The target was the F-box protein SKIP19 from Arabidopsis thaliana: MASSSSPPAAMEVGESTNWTELPPELTSAILHRLGAIEILENAQKVCRSWRRVCKDPSMWRKIDMHNLGDLDDMDYNLEIMCRHAVDRSQGGLVDIGIWYFGTVDLLNYIAHRSSNLRSLRLIRCSQITDDGFVEAVVKLPLEELELSYCSFSVESLRVVGQCCLNMKTLKLNKHPQKENDDDALAIAETMPKLRHLQLCGNGLSDTGLNAILDNCSNLEHLDLRRCFNVNLVGDLQKRCFESVKVVRHPNDSIHDIDIGSSEDEDPYDFSDIDLMSGDDDFEGYYDFSGASDFSDYDQFDF

The starting binder was a nanobody (VHH), numbered sequentially along its chain: QVQLQESGGGLVQAGGSLRLSCAASGFDFSTYAMGWYRQAPGKEREFVATISSGGSTYYADSVKGRFTISRDNAKNTVYLQMNSLKPEDTAVYYCAADWGSEYEDYDYWGQGTQVTVSS

Backbone model:
């Protein structure tokens, strides 16, 4: 996003501006704020100038396939659209997010065509097997991985950490789990270069947290929201704050996690756990208008 | 890496036949519309034929009845069978691919193959 440059005067003129006559650079800046579905279904059909910009591989370095999961009533297939978006990237894809419709076949398609993929986000993709996930992912030079509300085993996580040696960001979000340190230990053993770790809903205990702190010495951000088996007080609290610049506590608000999901908005899940304390306004993370550099408080990744 | 590679061009006498092939790679061929265009020296590139992902065909008036477009999704290849060739068919023939195919701006283009029809 062009956060610091002002558009030409034509961009500042209100509703009388003819969007179809904008210079390609300004059209590109506007269209970069859209997700892949909006581009393919609407923006590229506006005029020839917009269609040419939408076909430029630079528009497809990051692909966001966010959707609401209500695919039965659509005249189009999101997997086919995703494959087309990957084709448009012409091998330059570095960041892709897939909600709901991800399959092993789609992951393989992406992996074979995107040798420079650094960031993979899978949200609520229940159709991907552990073996299929591992096989596709270990070939990719991933530095960022998000697995939100997916059912992958700790063994899959361990293999990914063992093969993706430059992992710097991991988001592993789950519905609150009973006490279990397996994920934390796998992370500690295999991902020493992590700078950002989000474990919303993880079952880790103080033991697992200490293992992470022992082995992830580069950690800058640690998000423990809904980690109800961690007692972040006393010596452990002191250790956390001395080692990590930004720490989110088990009881902090989760409003900013996975905003488009109906399961994330279920208030009974929050109230049953009794951890809806404080209001955290990180909604800005989804706003391209703040696409200045990624300062700590303004982390918009997509 | 996307590639469209045409072949089958050459020199032929009027009334003769040629079959052009276009081998595709680097994209999900079966979901794209494929087309043939041609450009004679000093002229604008012009439409010849298109075949949708579902197999529906459409032809320019100047080639209807003489040319046939077909595709083989198993081989990622589109063909143009050209019969009853005329000197005015002389041109460089280009293969093109587009997803959604309702527009003039195709996603991918080949490098072209020369067809020369002698009188």
């Amino acid at each position: 996003m062009a956060s610091s440059s002002s558009p030409p005067a034509a961009m500042e003129v209100g509703e009388s501006t003819n969007w179809t006559e904008l210079p390609p650079e300004l059209t590109s800046a506007i269209l970069h704020r859209l997700g892949a579905i909006e581009i393919l279904e609407n923006a590229q059909k506006v005029c020839r100038s917009w269609r040419r910009v939408c076909k430029d591989p630079s528009m497809w370095r990051k692909i966001d396939m966010h959707n609401l999961g209500d695919l039965d009533d659509m005249d189009y297939n999101l997997e086919i659209m995703c494959r087309h978006a990957v084709d448009r990237s012409q091998g330059g894809l570095v960041d892709i997010g897939i909600w709901y419709f991800g399959t092993v076949d789609l992951l393989n398609y992406i992996a074979h065509r995107s040798s420079n993929l650094r960031s993979l986000r899978l949200i609520r993709c229940s159709q991907i097997t552990d073996d299929g996930f591992v096989e596709a992912v270990v070939k990719l030079p991933l530095e960022e991985l998000e697995l939100s509300y997916c059912s992958f085993s700790v063994e899959s996580l361990r293999v990914v950490g063992q093969c993706c040696l430059n992992m710097k960001t991991l988001k592993l979000n789950k519905h609150p789990q009973k006490e279990n340190d397996d994920d934390a230990l796998a992370i500690a053993e295999t991902m020493p270069k992590l700078r950002h770790l989000q474990l919303c809903g993880n079952g880790l205990s103080d033991t697992g947290l200490n293992a992470i702190l022992d082995n992830c010495s580069n950690l800058e951000h640690l998000d423990l929201r809904r980690c109800f088996n961690v007692n972040l007080v006393g010596d452990l609290q002191k250790r956390c704050f001395e080692s990590v610049k930004v720490v989110r506590h088990p009881n902090d608000s989760i409003h900013d996690i996975d905003i488009g999901s109906s399961e994330d908005e279920d208030p009974y899940d929050f109230s049953d756990i009794d951890l809806m304390s404080g209001d955290d306004d990180f909604e800005g993370y989804y706003d391209f208008s703040g696409a200045s550099d990624f300062s700590d408080y303004d982390q918009f990744d997509f | 890496q996307v590639q469209l590679q045409e072949s089958g061009g050459g020199l032929v006498q009027a009334g003769g036949s040629l079959r052009l092939s276009c081998a595709a790679s680097g994209f999900d061929f079966s979901t794209y519309a494929m087309g043939w265009y041609r450009q004679a020296p000093g002229k604008e590139r012009e439409f010849v034929a298109t075949i949708s992902s579902g197999g529906s065909t459409y032809y320019a008036d100047s080639v209807k009845g003489r040319f046939t477009i077909s595709r083989d999704n198993a081989k990622n290849t589109v063909y143009l069978q050209m019969n009853s060739l005329k000197p005015e068919d002389t041109a460089v023939y280009y293969c093109a691919a587009d997803w959604g195919s309702e527009y003039e701006d195709y996603d991918y283009w080949g490098q072209g193959t020369q067809v020369t029809v002698s009188s």

All structures and binding outcomes described here were predicted computationally, and none was measured.

Step 1 introduced E104S into CDR3 of the starting binder, which had no reliable pose and thus no assignable contacts for Glu104. Predicted binding was flat. The variant could not be placed reliably either, and the starting design remained the parent sequence, the best design so far.

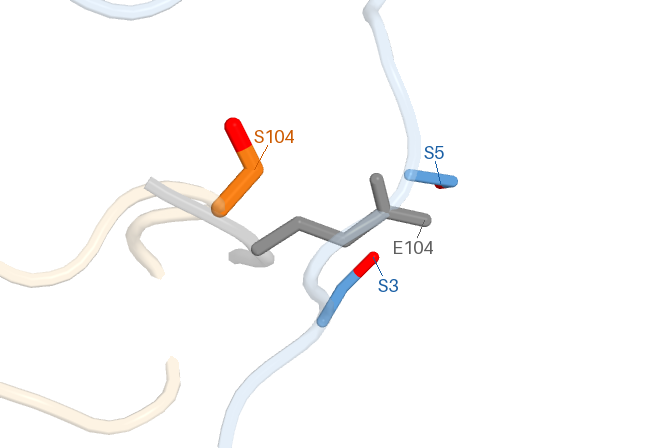
E104S with target Ser3 and Ser5, the old binder overlaid on the new pose (old side chain gray, new orange, target residues blue). These views use one predicted model apiece and draw its polar contacts as dashes; the text goes by what most predictions agree on, which may be fewer bonds.

Step 2 combined S30D and T31Y in CDR1, where neither original residue had assignable contacts. Compared with the parent sequence, the pair produced far tighter predicted binding and was carried forward. Binder Tyr31 packed against target Asn77 and Ile80, whereas Asp30 found no stable partner. The aromatic ring plausibly supplied an anchor that threonine was too small to provide, although the mutations were not tested separately.

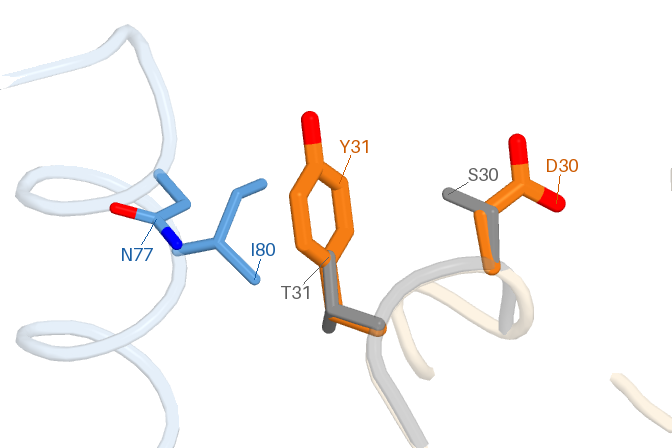
T31Y and S30D with target Asn77 and Ile80, the old binder overlaid on the new pose.

Step 3 made D28T and Y31D in CDR1 and E102S in CDR3. Binder Asp28 had rested on target Ile80, Tyr31 on Asn77 and Ile80, and Glu102 on Lys45. Modelled binding deteriorated sharply, and the mutations were dropped. No reliable pose remained, possibly because a small, charged aspartate could not replace the ring against hydrophobic target Ile80, though the other mutations may have contributed.

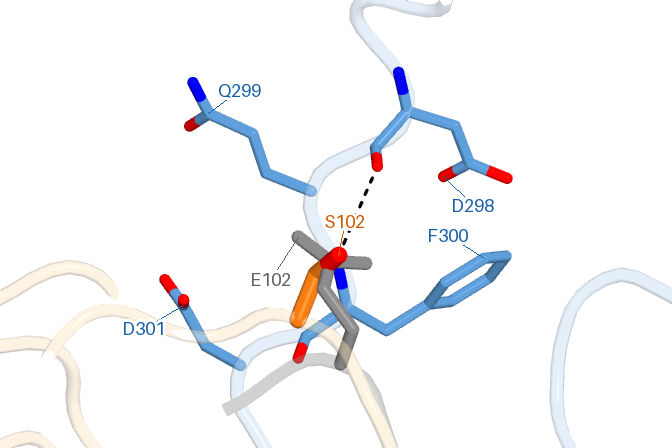
E102S with target Asp298 to Asp301, the old binder overlaid on the new pose.

Step 4 tested F27R, G100D and E102S. Binder Phe27 had lacked a stable partner, Gly100 had grazed target Gln44, Lys45 and Arg51, and Glu102 had packed against Lys45. The predicted binding outlook was neutral, so the parent sequence stood. Binder Arg27 lay against target Arg83, and Asp100 packed against Lys45 while Ser102 only brushed it. Repulsion between the arginines may have offset the added packing.

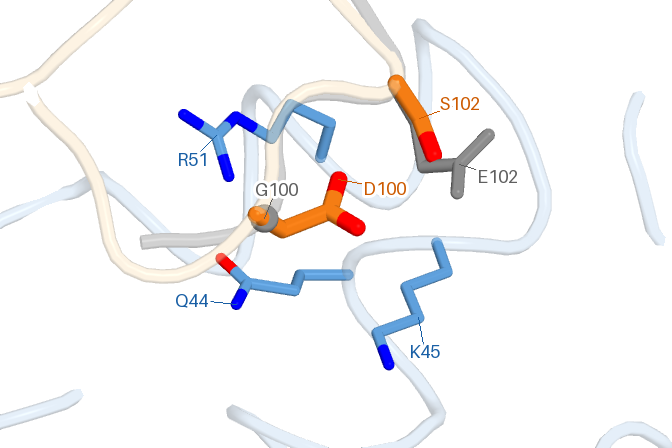
G100D and E102S with target Gln44, Lys45 and Arg51.

Step 5 paired D28T with S53E in CDR2. Binder Asp28 had lain against target Ile80, and Ser53 had made no lasting contact. Predicted binding was far down against the parent sequence, which was kept. With no dependable pose, contacts could not explain the loss. D28T was shared with step 3, making it a suspect, but it was never tested alone.

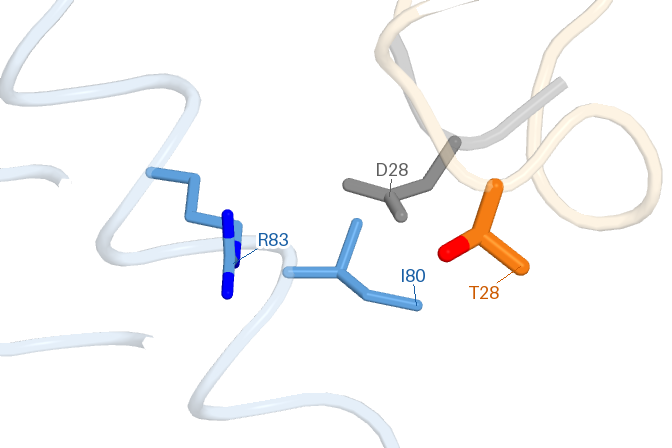
D28T with target Ile80 and Arg83.

Step 6 made the single mutation F27Y, adding a hydroxyl to a CDR1 ring without a stable target partner. It produced looser predicted binding and was discarded. The pose shifted, with binder Tyr27 packing against target Ile80 and Arg83 and binder Asp98 gaining a salt bridge to Arg88. Binder Asp28, Tyr32 and Glu102 lost their packing against target Ile80, His84 and Lys45, respectively, suggesting that accommodating the tyrosine cost more than it returned.

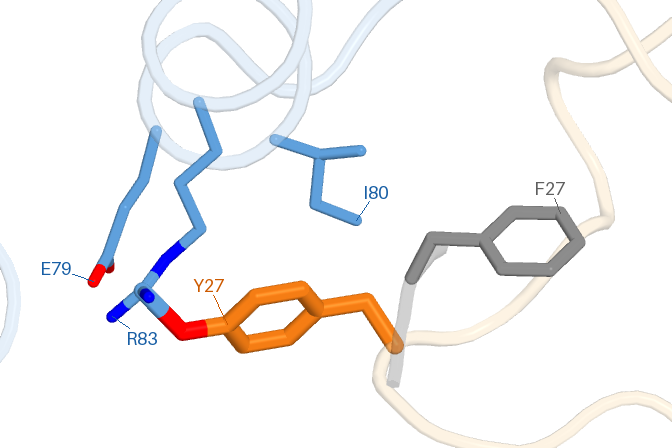
F27Y with target Glu79, Ile80 and Arg83, the old binder overlaid on the new pose.

Step 7 introduced Y31T, S101I and E102P. Binder Tyr31 had covered target Asn77 and Ile80, Ser101 had been unengaged, and Glu102 had contacted target Lys45. Computed binding deteriorated greatly, and the parent sequence was retained. The binder again lacked a reliable pose. Both replacements of Tyr31 ended this way, consistent with an anchoring role, although neither was isolated.

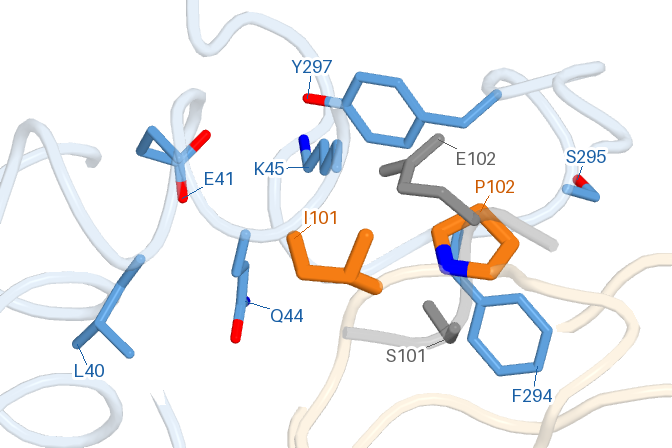
E102P and S101I with target residues including Glu41, Gln44 and Lys45, the old binder overlaid on the new pose.

Step 8 combined S53R in CDR2 with G100D, E102P and Y106F in CDR3. Binder Ser53 had been unengaged, and Gly100 had skimmed target Gln44, Lys45 and Arg51. Binder Glu102 had packed against target Lys45, and Tyr106 had made a backbone hydrogen bond to Lys55. The predicted binding outlook was positive, and the variant became the parent sequence.

In a shifted pose, binder Arg53 and Asp100 formed salt bridges with target Glu41 and Lys45, respectively. Binder Pro102 kept the Lys45 packing, Phe106 only grazed Arg51 and Lys55, and Tyr31 moved onto target Asp75 and Tyr76. Matching the opposite charges on one target helix probably helped, though no single mutation could be credited.

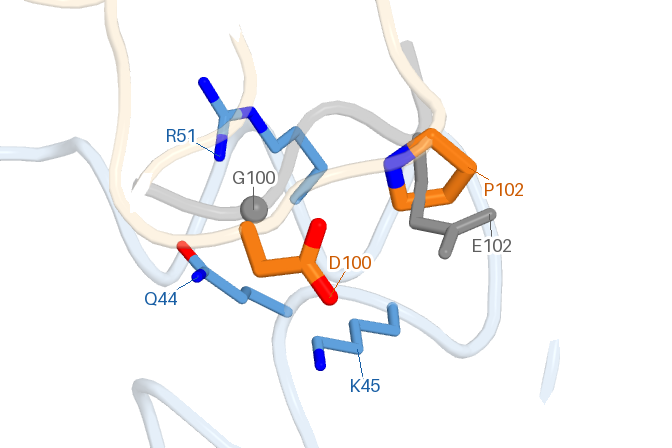
G100D and E102P with target Gln44, Lys45 and Arg51.

Step 9 made D98Q, E104Q and Y108H in CDR3. Binder Asp98 had formed salt bridges with target Arg51 and Arg88 and a hydrogen bond with His84. Binder Glu104 had paired with target Arg48, and Tyr108 had packed and hydrogen-bonded with His84 and Asp87. Predicted binding was steeply down, and the set was rejected. Binder Gln98, Gln104 and His108 scarcely reached target Arg51, Arg48 and Asp87, respectively. Neutral amides cannot form salt bridges and histidine is shorter than tyrosine, which together probably explained the loss.

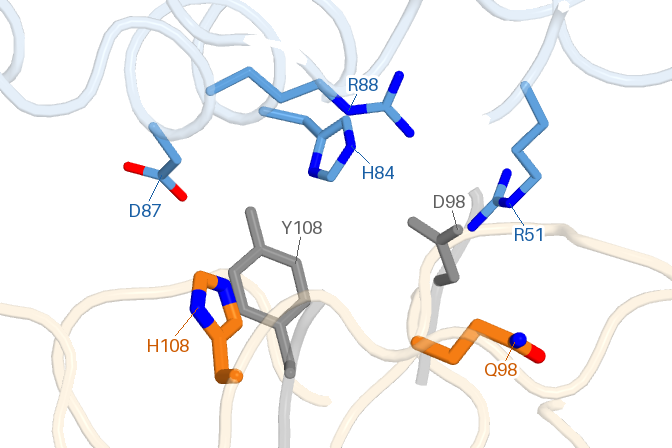
D98Q and Y108H with target Arg51, His84, Asp87 and Arg88.

Step 10 tested D100W, S101Y and F106R. Binder Asp100 had paired with target Lys45, Ser101 had hydrogen-bonded to Arg51, and Phe106 had brushed Arg51 and Lys55. The mutations produced far looser modelled binding and were dropped. No dependable pose emerged. The bulky rings may have crowded CDR3, while removing an acid and adding an arginine probably suited this basic surface poorly.

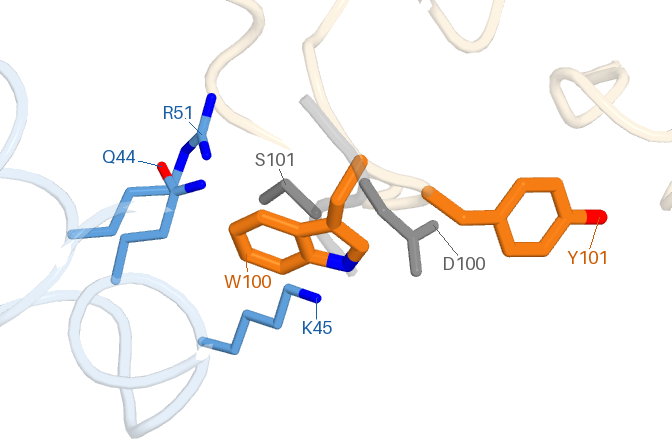
D100W and S101Y with target Gln44, Lys45 and Arg51.

Step 11 introduced G26E, F27R and D28E in CDR1, Y58N in CDR2 and P102S in CDR3. Binder Gly26 and Tyr58 had been unengaged, Phe27 had grazed target Ile80, Asp28 had grazed Asn77 and Ile80, and Pro102 had rested on Lys45. Predicted binding improved greatly, and all five were carried forward.

Binder Arg27 packed against target Ile80 and Arg83, formed a salt bridge with Asp87 and hydrogen-bonded to Tyr109. Binder Glu28 brushed Ile80, the other new residues had no stable partners, and Tyr31 regained target Asn77 and Ile80. The Arg27 network plausibly outweighed the bonds lost by binder Asp100 and Ser101. However, F27R had formed no such network in step 4, so any benefit apparently depended on context.

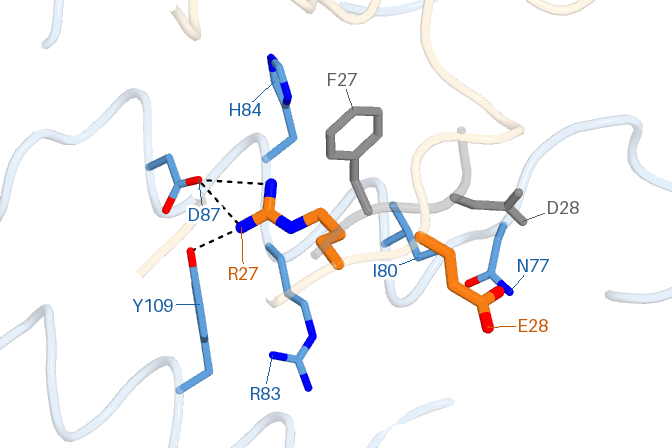
F27R and D28E with target residues including Ile80, Arg83, Asp87 and Tyr109.

Step 12 paired S52T in CDR2 with E104D. Binder Ser52 had lacked a partner, and Glu104 had formed a salt bridge with target Arg48. The computed binding outlook was neutral, and the parent sequence stood. Binder Thr52 stayed unengaged and Asp104 preserved the bridge, suggesting that charge mattered more than length there.

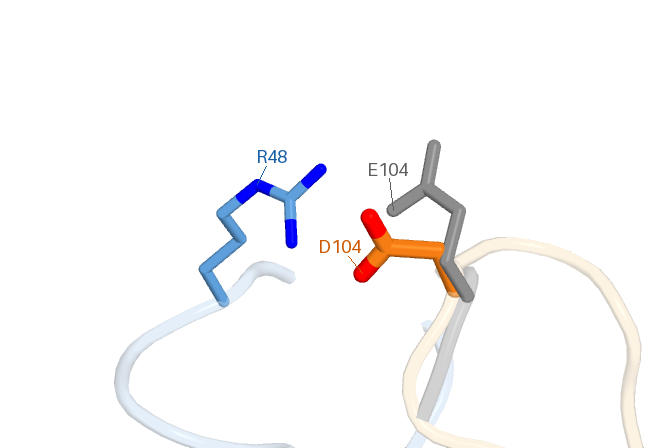
E104D with target Arg48.

Step 13 made Y103W and F106Y in CDR3. Binder Tyr103 had packed against target Lys45, Cys47, Arg48 and Arg51 and hydrogen-bonded to the Cys47 backbone, while Phe106 had skimmed Arg51 and Lys55. Predicted binding was slightly down, and neither mutation was kept. Binder Trp103 lost the Lys45 packing and bonded instead to the backbone of target Gln44, whereas Tyr106 remained peripheral. The larger indole may have fitted a little less well.

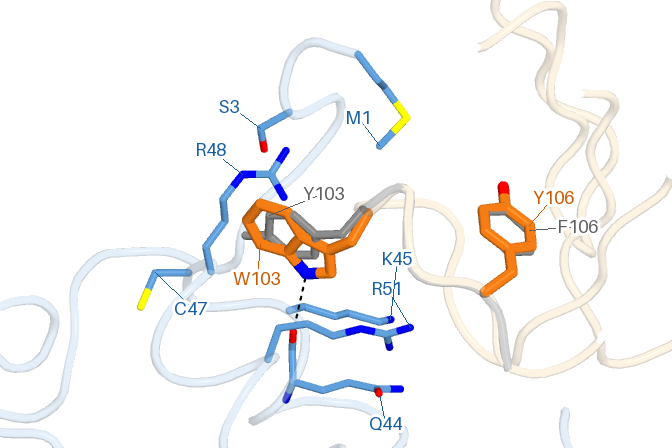
Y103W and F106Y with target residues including Gln44, Cys47, Arg48 and Arg51.

Step 14 combined R27Q, Y103F and D105W. Binder Arg27 had engaged target Ile80, Arg83, Asp87 and Tyr109, Tyr103 had occupied the site around Cys47, and Asp105 had formed salt bridges with Arg51 and Lys55. The set produced much looser predicted binding and was discarded. Binder Gln27 held no lasting contact, and Phe103 kept its packing but lost the bond to target Cys47. Binder Trp105 lay against target Arg51, Arg52 and Lys55 without salt bridges. Added packing apparently could not replace the lost polar interactions.

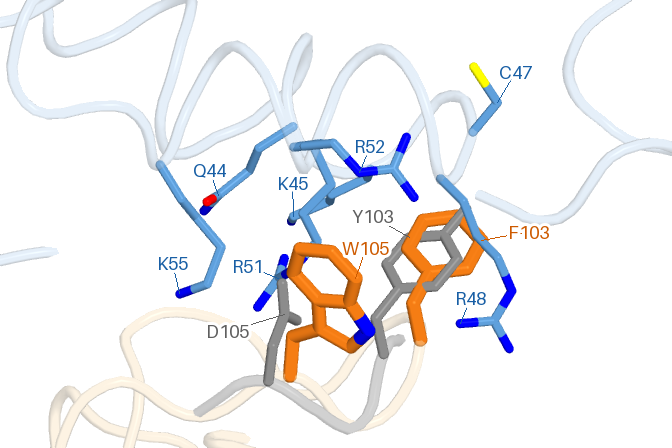
Y103F and D105W with target residues including Cys47, Arg51, Arg52 and Lys55.

Step 15 introduced G54S in CDR2 and S101T and S102P in CDR3, all at positions then lacking stable target contacts. Modelled binding improved, and the variant became the parent sequence. Binder Thr101 packed and hydrogen-bonded with target Arg51, Pro102 rested on Lys45, and Ser54 remained unengaged. Binder Glu26, Asp98 and Asp100 gained salt bridges to target Arg83, Lys55 and Lys45, respectively. Branched threonine and rigid proline may together have steadied CDR3.

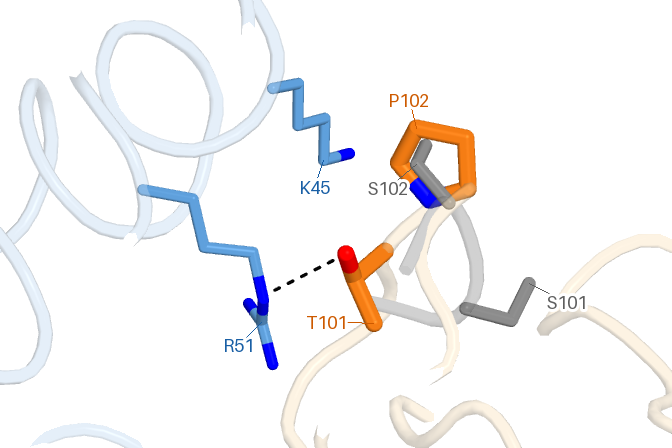
S101T and S102P with target Lys45 and Arg51.

Step 16 tested E26G, S54G and T101S. Binder Glu26 had paired with target Arg83 and packed against Tyr109, Ser54 had been unengaged, and Thr101 had held target Arg51. The predicted binding outlook was slightly negative, and the parent sequence was retained. Neither glycine made a stable contact, and binder Ser101 only brushed target Gln44, Lys45 and Arg51. The small loss suggested that the removed contacts played a supporting role.

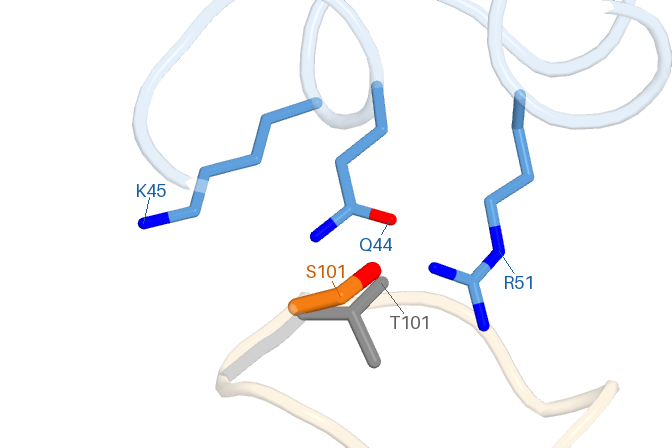
T101S with target Gln44, Lys45 and Arg51.

The best design overall came from step 15 and was predicted to bind far better than the start. It carried G26E, F27R, D28E, S30D, T31Y, S53R, G54S, Y58N, G100D, S101T, E102P and Y106F.

Its sequence was: QVQLQESGGGLVQAGGSLRLSCAASEREFDYYAMGWYRQAPGKEREFVATISRSGSTNYADSVKGRFTISRDNAKNTVYLQMNSLKPEDTAVYYCAADWDTPYEDFDYWGQGTQVTVSS

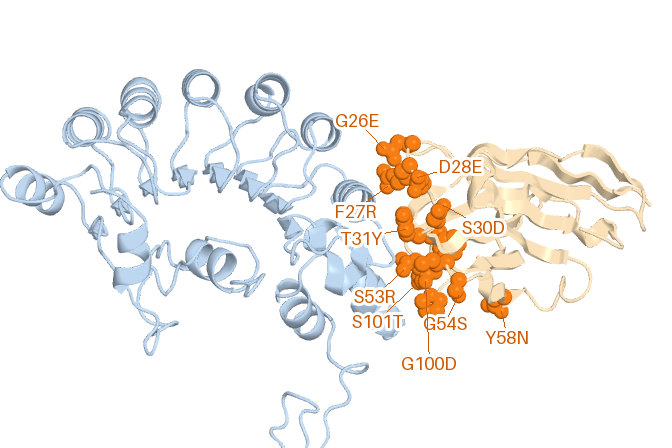
The final complex, with the target pale blue, the binder pale orange and side chains differing from the start as orange spheres.

Overall, the predictions favored an acidic CDR3, with binder Asp98, Asp100, Glu104, Asp105 and Asp107 facing the basic surface formed by target Lys45, Arg48, Arg51, Lys55 and Arg88. Aromatic residues supplied much of the packing: binder Tyr31 and Trp99 around target Tyr76 and Ile80, binder Tyr32 and Tyr108 at target His84, and binder Tyr103 around target Cys47. The favored designs placed binder Arg27 and Arg53 within reach of target Asp87 and Glu41, with support from binder Glu26, Thr101 and Pro102.

The predictions disfavored tyrosine at binder position 27, as well as combinations that removed Tyr31, stripped CDR3 of its salt-bridging acids, or placed threonine at 28 or bulky side chains at 100, 101 or 105. Because most mutations were tested in groups, these position-specific preferences remained inferences.